# Designing a minibinder for a Sporomusa HDIG domain-containing protein

Target sequence: MEALLQNAGVHEFVEAFTAALDAKNTYTRGHSDRVAEIAAAVARQLGMTKSNQDTIHVAAHLHDIGKIGIPDHILLKPDRLSSEEFEVIKSHPQVGYDILNKVTMLRPIAKIVRYHHERWDGLGYPEGLAGTAIPLGARIIALADAFDAMTSERPYRSCMTQEEAVQEVLRCRGTQFDPSIADAFVRLCQECKLPGDTEAVKRLSEMLPGEQGRVTKVTGRGSIKQRLIDMGIITGTRVAVQKFAPLGDPMEIKVKGFNLSLRKKEARLIEVAIG

Starting minibinder: PSEEERRKFFRELHNIIETFFEKLGKMTKDELLEFIEEVSKELKEAYPKFREFVEEVMDMYKEIVKKIFQ

Co-folded model of the target and the binder:
């Protein structure tokens, strides 16, 4: 896997594929990107190698690829799903595996994707794996995915606060979630190191998918600053982070109704009041 | 394969990915499968050192088509 992620061409393939998939999912609003950043942070807290962190990051970006075959009336339903509709949704880990496993280089990622809805207690799907039989990356993504679901704003309902979501993670420690991973995640939250744990003002480069705010300052000079100004990035402009490339750079933001791609080095010149 | 050849191949593959996803909402199953076969043939002829990878990626696209039209 390390050689895979170090290959610039394979890197571009994964980025293109993820971007195209995200474009078809109009309602995700950076879900996969946020899950990927959370999962990578947890992997780093656990002391995993950079190579393994990158693998988990890519797997998190692709974890919902199996939803591509789910009818919109099920996938986008605003109300509670019937038992039959939920069974259709439950197929997406296996479907994602079937897709990704066709490419030999992606098979480690496919395995992680297949099991990202398994539960530590063995009551998950598709196979009911328990404990350490579940791939480590899948255990990490299961928690990151659940946390994003708990804390993300949705049409027609409010979300949990971070503190409330942490308490839910702790309540599910040892049942839904691997205890070691839950503990590492809680430490990230307590130390304010979770992606998105920031004050009211951030640099754009430090914002996460789904965050938005109003530009308060554009720093720098010369052609880079002029380019940002020409793109409409000026004090008072609202910006929203849509997603990152699978390996964290560049980032896509929405400004005045259109999407822009910015390198992190450009985005660090832009200060944003979150809100 | 040389670094330049690798970059050229993956850049072309990138364009094909975008085209494939654009066509998913607009074409029949048979039209999509025909597109995949045409692209597979062209890429394997142009980039013989990537032949196995191309076959795998095209099989992945066929699986996507299968899941959408099942």
């Amino acid at each position: 896997m390390e050689a895979l992620l170090q290959n610039a061409g394979v890197h571009e393939f994964v980025e293109a594929f993820t971007a195209a998939l995200d474009a078809k999912n109009t309602y995700t609003r950076g879900h996969s990107d946020r899950v990927a950043e959370i999962a990578a942070a947890v992997a780093r807290q656990l002391g995993m190698t950079k190579s393994n962190q990158d693998t988990i990051h890519v797997a998190a970006h692709l974890h919902d690829i199996g939803k591509i075959g789910i009818p919109d009336h099920i996938l986008l339903k605003p109300d509670r799903l019937s038992s039959e509709e939920f069974e259709v949704i439950k197929s997406h880990p296996q479907v994602g595996y079937d897709i990704l496993n066709k490419v030999t280089m992606l098979r480690p990622i496919a395995k992680i994707v297949r099991y990202h809805h398994e539960r530590w207690d063995g009551l998950g799907y598709p196979e009911g794996l328990a404990g350490t039989a579940i791939p480590l990356g899948a255990r990490i993504i299961a928690l990151a995915d659940a946390f994003d679901a708990m804390t993300s704003e949705r049409p027609y309902r409010s979300c949990m606060t971070q503190e409330e979501a942490v308490q839910e993670v702790l309540r599910c420690r040892g049942t839904q979630f691997d205890p070691s991973i839950a503990d590492a995640f809680v430490r990230l939250c307590q130390e304010c190191k979770l992606p998105g744990d920031t004050e009211a003002v951030k640099r754009l480069s430090e914002m996460l998918p789904g965050e938005q705010g109003r530009v308060t300052k554009v720093t720098g000079r010369g052609s880079i600053k002029q380019r940002l100004i020409d793109m409409g990035i000026i004090t008072g402009t609202r910006v929203a982070v849509q997603k990152f490339a699978p390996l964290g750079d560049p980032m896509e933001i929405k400004v005045k109704g259109f999407n822009l791609s910015l390198r992190k080095k450009e985005a660090r010149l832009i200060e944003v009041a979150i809100g | 394969p040389s670094e330049e050849e690798r970059r050229k191949f993956f850049r072309e593959l990138h364009n094909i990915i975008e085209t494939f996803f654009e066509k998913l909402g607009k074409m029949t199953k048979d039209e999509l499968l025909e597109f995949i076969e045409e692209v597979s043939k062209e890429l394997k002829e142009a980039y013989p050192k990537f032949r196995e990878f191309v076959e795998e990626v095209m099989d992945m696209y066929k699986e996507i088509v299968k899941k959408i039209f099942q």

All the complexes here are computer models, and the binding outcomes are predictions rather than measurements.

## The contacts of helices 1 and 3

The first mutant carries L13F, I17L, E56K and E63S. Binder L13 and I17 touch target F13, and I17 also meets A16 and F17. Binder E56 hydrogen-bonds to target T104, while E63 pairs with target K102. The combination is predicted to impair binding severely. No reliable complex emerges, so the cause is unclear.

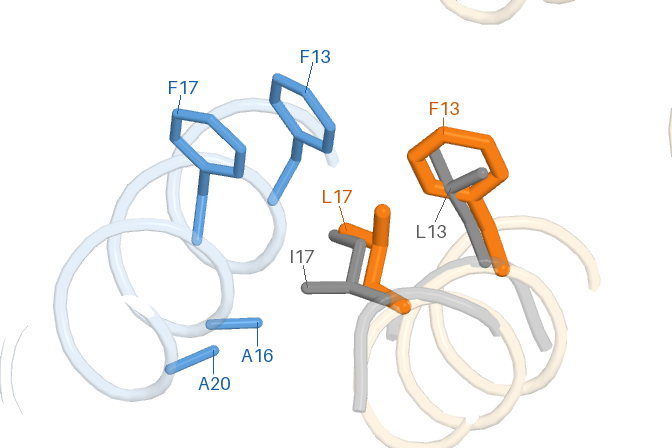
I17L and L13F overlaid on the starting pose near target F13, A16 and F17, with old side chains gray, new ones orange and target residues blue. These views use one predicted model apiece and draw its polar contacts as dashes; the text goes by what most predictions agree on, which may be fewer bonds.

The next mutant tries V57I and E63Q. Binder V57 rests on target F13, and E63 lies against target D98, I99 and K102. Together they are predicted to impair binding. I57 gains target V103, but neutral Q63 gives up the K102 salt bridge, which may matter more than escaping the like charge of D98.

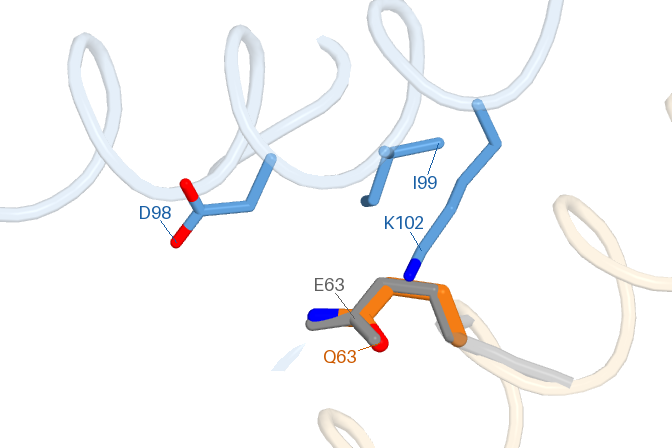
E63Q beside target D98, I99 and K102.

E18W and K67R follow. Binder E18 has no stable contact, while K67 touches target V95 and forms a salt bridge with D98. This pair is predicted to improve binding and becomes the incumbent. W18 covers target A19, A20 and A23, and R67 retains V95 and the bridge. A broad ring plausibly suits that flat alanine patch, though either mutation could contribute.

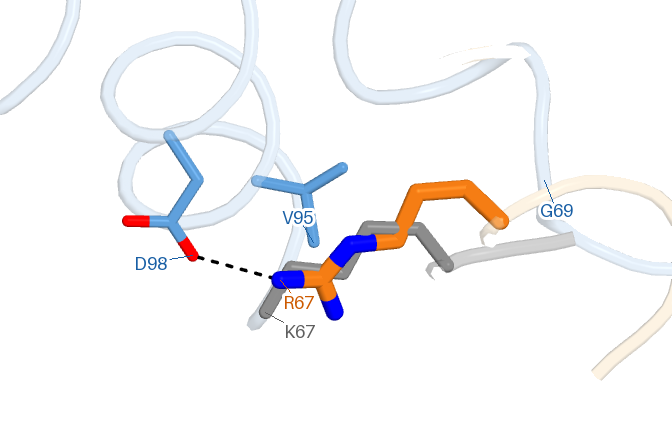
K67R near target V95 and D98.

Onto that go F10M, E22D, Y61F and I68V. Binder F10 touches target G9, V10 and F13, Y61 meets target F17, I68 meets the target's own I68, and E22 has no lasting partner. The set is predicted to improve binding, and all four carry forward. M10 trades target V10 for E12, and binder R6 gains a salt bridge to E12. D22 stays free, F61 only grazes target F17, and V68 keeps its contact. Flexible methionine may help helix 1 settle, but its effect is not isolated.

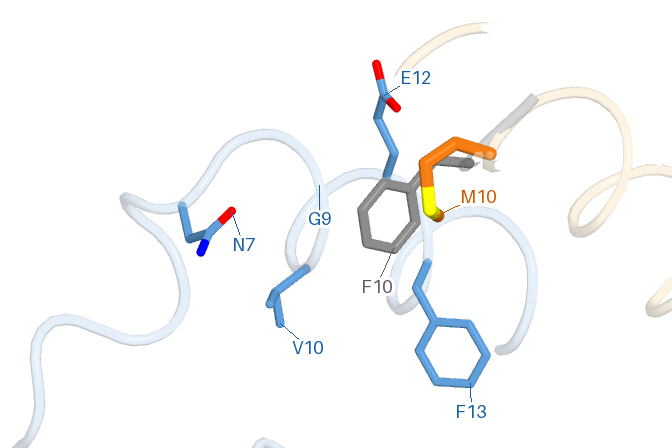
F10M among target G9, V10, E12 and F13.

## Around target F13 and the rim

R6E, L13R, V57A and D59E come next. Binder R6 pairs with target E12, L13 and V57 flank target F13, and D59 touches target K102. The result is predicted to impair binding greatly, and no dependable pose is found. Likely liabilities are an acid facing E12 and a charge beside the aromatic ring.

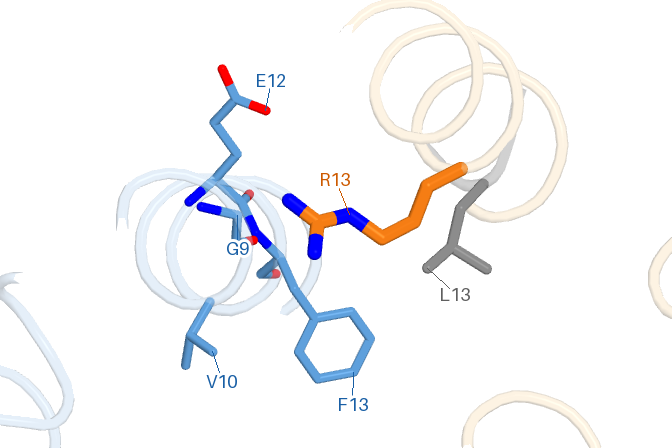
L13R overlaid on the incumbent's pose near target E12 and F13.

Another mutant combines M10L, L24W, F61Q and R67K. Binder M10 contacts target G9, E12 and F13, while L24 touches target I68 and makes a backbone hydrogen bond to target K24. Binder F61 skims target F17, and R67 bridges to target D98. These changes are predicted to impair binding heavily. The placement is uncertain, though tryptophan could crowd the binder's loop.

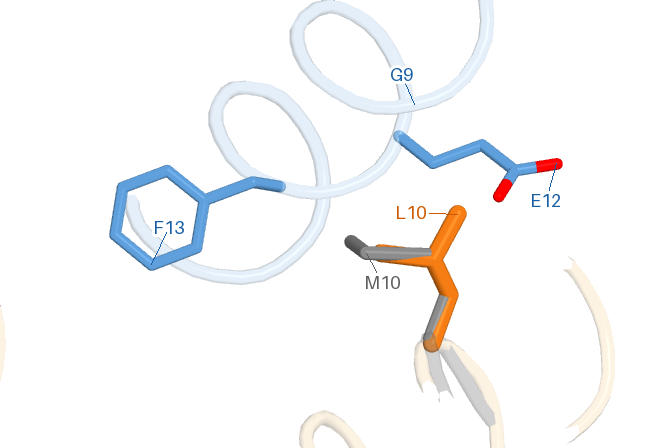
M10L on the incumbent's pose, beside target G9, E12 and F13.

With L13K, E56H, V57Q and D59N, the binder changes both aliphatic neighbors of target F13, its hydrogen-bond partner for target T104 and a contact with target K102. Again the mutant is predicted to impair binding sharply, with no trustworthy pose. Polar side chains probably make poor cover for F13.

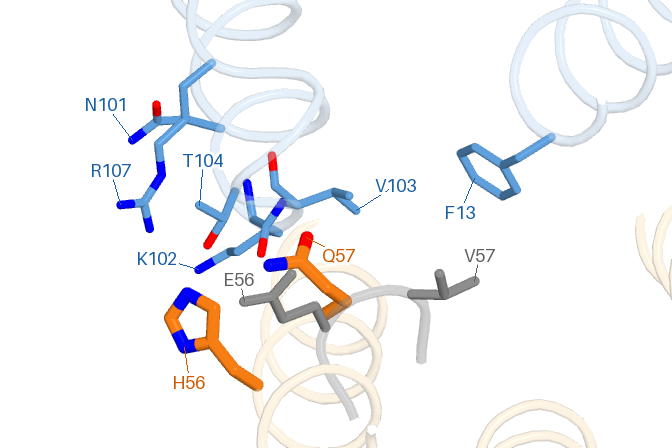
E56H and V57Q on the incumbent's pose, near target F13, V103 and T104.

E63W and R67K alter the binder's salt-bridge partners for target K102 and D98, respectively. They are predicted to impair binding by a wide margin. W63 still touches target D98, I99 and K102, but both bridges vanish and binder D59 loses K102. Lysine reaches D98 in the starting design, so the bulky tryptophan may be disturbing this charged edge.

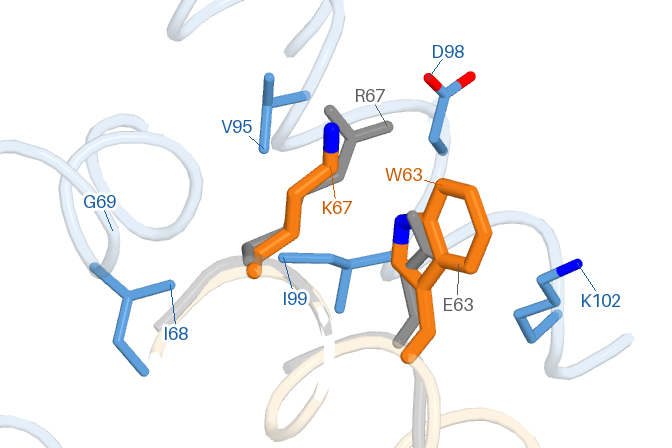
E63W and R67K facing target V95, D98, I99 and K102.

## Around target F17 and I99

Now take I17L, F21D, L24F and V68D. Binder I17 covers target F13, A16 and F17, and F21 spans target F17, A20, L21 and K24. Binder L24 and V68 both meet target I68. This mutant is predicted to impair binding drastically. Its pose is unresolved, but burying aspartates against nonpolar surface would be costly.

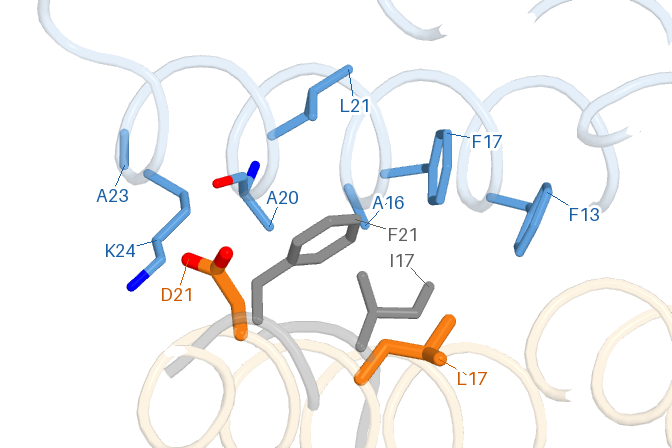
F21D and I17L overlaid on the incumbent's pose near target F13, F17 and A20.

M60A, I64A, R67K and V68I all fall in helix 3. Binder M60 reaches target F13, F17, I99, K102 and V103, and I64 shares F17 and I99. Binder R67 and V68 meet target D98 and I68, respectively. The group is predicted to impair binding badly, and no convincing complex forms. The alanines presumably leave a hollow in the interface.

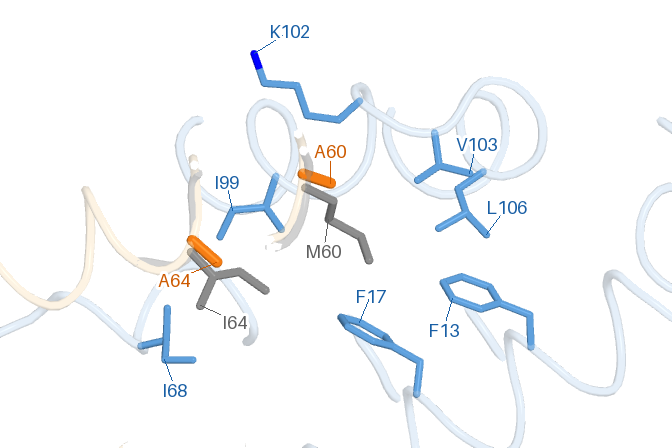
M60A and I64A on the incumbent's pose, facing target F17, I99 and V103.

E56Q and M60W change that same central methionine and the glutamate bonded to target T104. The two are predicted to impair binding strongly. W60 adds target L100, L106 and a hydrogen bond to the I99 backbone, but loses K102. Q56 lets go of T104, binder F53 loses target V103, and D59 loses K102. The larger ring may displace helix 3, or the missing T104 bonds may be responsible.

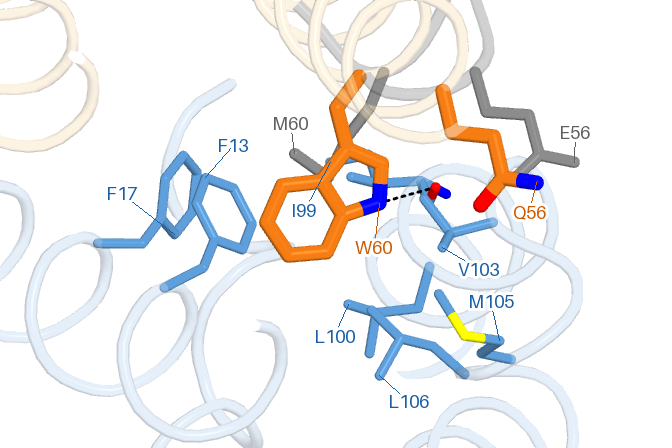
M60W and E56Q near target F17, I99, L100 and V103.

## Binder position 21 and its neighbors

F21L and V57M replace the ring spanning target F17, A20, L21 and K24 and the valine on target F13. The mutant is predicted to impair binding. Binder L21 reaches only target A20, while M57 gains nothing new, suggesting that leucine covers too little surface.

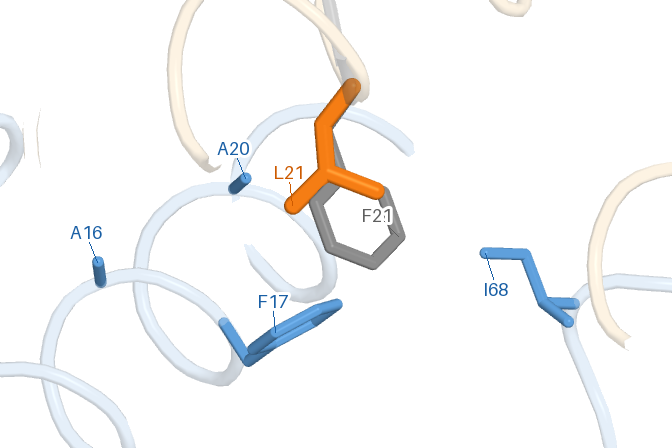
F21L near target F17 and A20, with the incumbent overlaid on the new pose.

F21D and L24F change the same ring and the loop residue touching target K24 and I68. This pairing is predicted to impair binding markedly. Binder D21 keeps only target A20, and F24 has no persistent contact. Binder F61 gains target F17, but I17 loses it, and R6 and M10 both leave target E12. Helix 1 seems to shift.

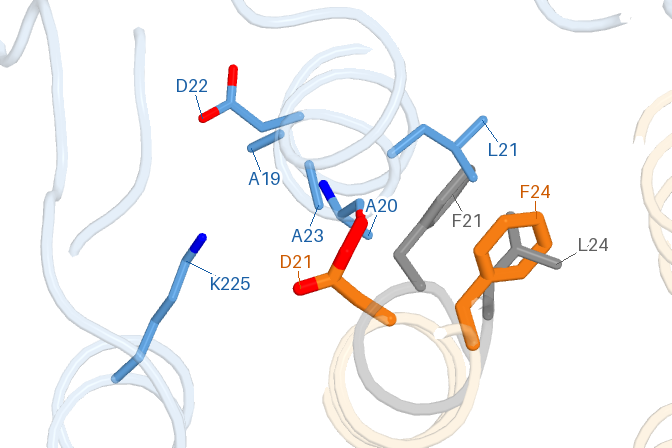
F21D and L24F near target A20, L21 and A23, with the incumbent overlaid on the new pose.

F21E and E56L swap the ring over target F17 and A20 for an acid, and the partner of target T104 for a hydrocarbon. They are predicted to impair binding severely. No credible pose results, perhaps because each side chain has the opposite polarity to what its site favors.

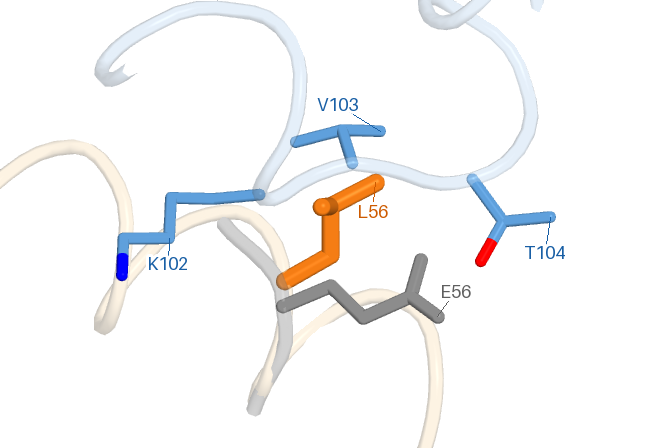
E56L on the incumbent's pose, beside target V103 and T104.

F21L and E63K shrink the ring over target F17 and reverse the charge paired with target K102. The predicted effect is to impair binding greatly. Binder L21 keeps only target A20 and L21, K63 cannot bridge to K102, and binder I17 loses target A16. A new bridge from binder D22 to target K24 apparently fails to compensate.

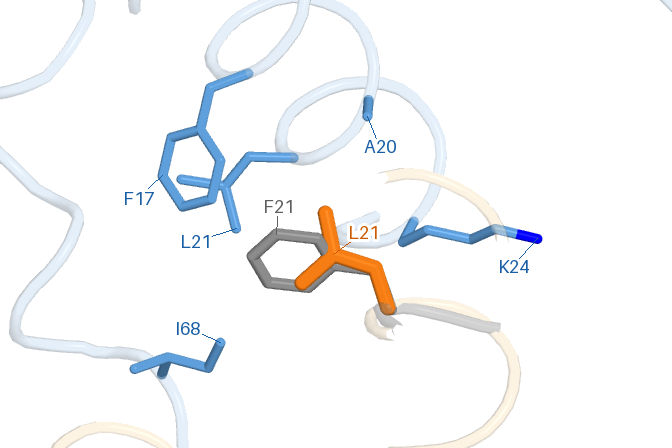
F21L near target F17, A20 and L21, with the incumbent overlaid on the new pose.

## What the target favors

The best design carries F10M, E18W, E22D, Y61F, K67R and I68V. It has a confidently modeled interface and is predicted to bind far better than the start.

Its sequence: PSEEERRKFMRELHNIIWTFFDKLGKMTKDELLEFIEEVSKELKEAYPKFREFVEEVMDMFKEIVKRVFQ

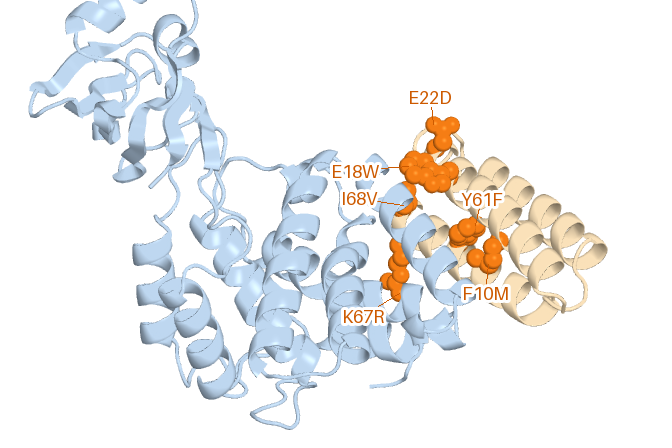
The final complex, with the target pale blue, the binder pale orange and the changed side chains as orange spheres.

The predictions favor a close-fitting hydrophobic center: binder M10, L13, I17, F53, V57, M60 and I64 covering target F13, F17, I99 and V103. Aromatics at binder 18 and 21 suit the surface around target A20, with L24 and V68 meeting target I68.

At the rim, they favor complementary polar groups: binder R6 for target E12, E56 for T104, E63 for K102 and R67 for D98.

They disfavor charges on the hydrophobic face, smaller residues at binder 21, alanine or tryptophan at 60, and loss of the glutamates at 56 and 63. Every mutant combines mutations, so these preferences for individual positions remain inferences.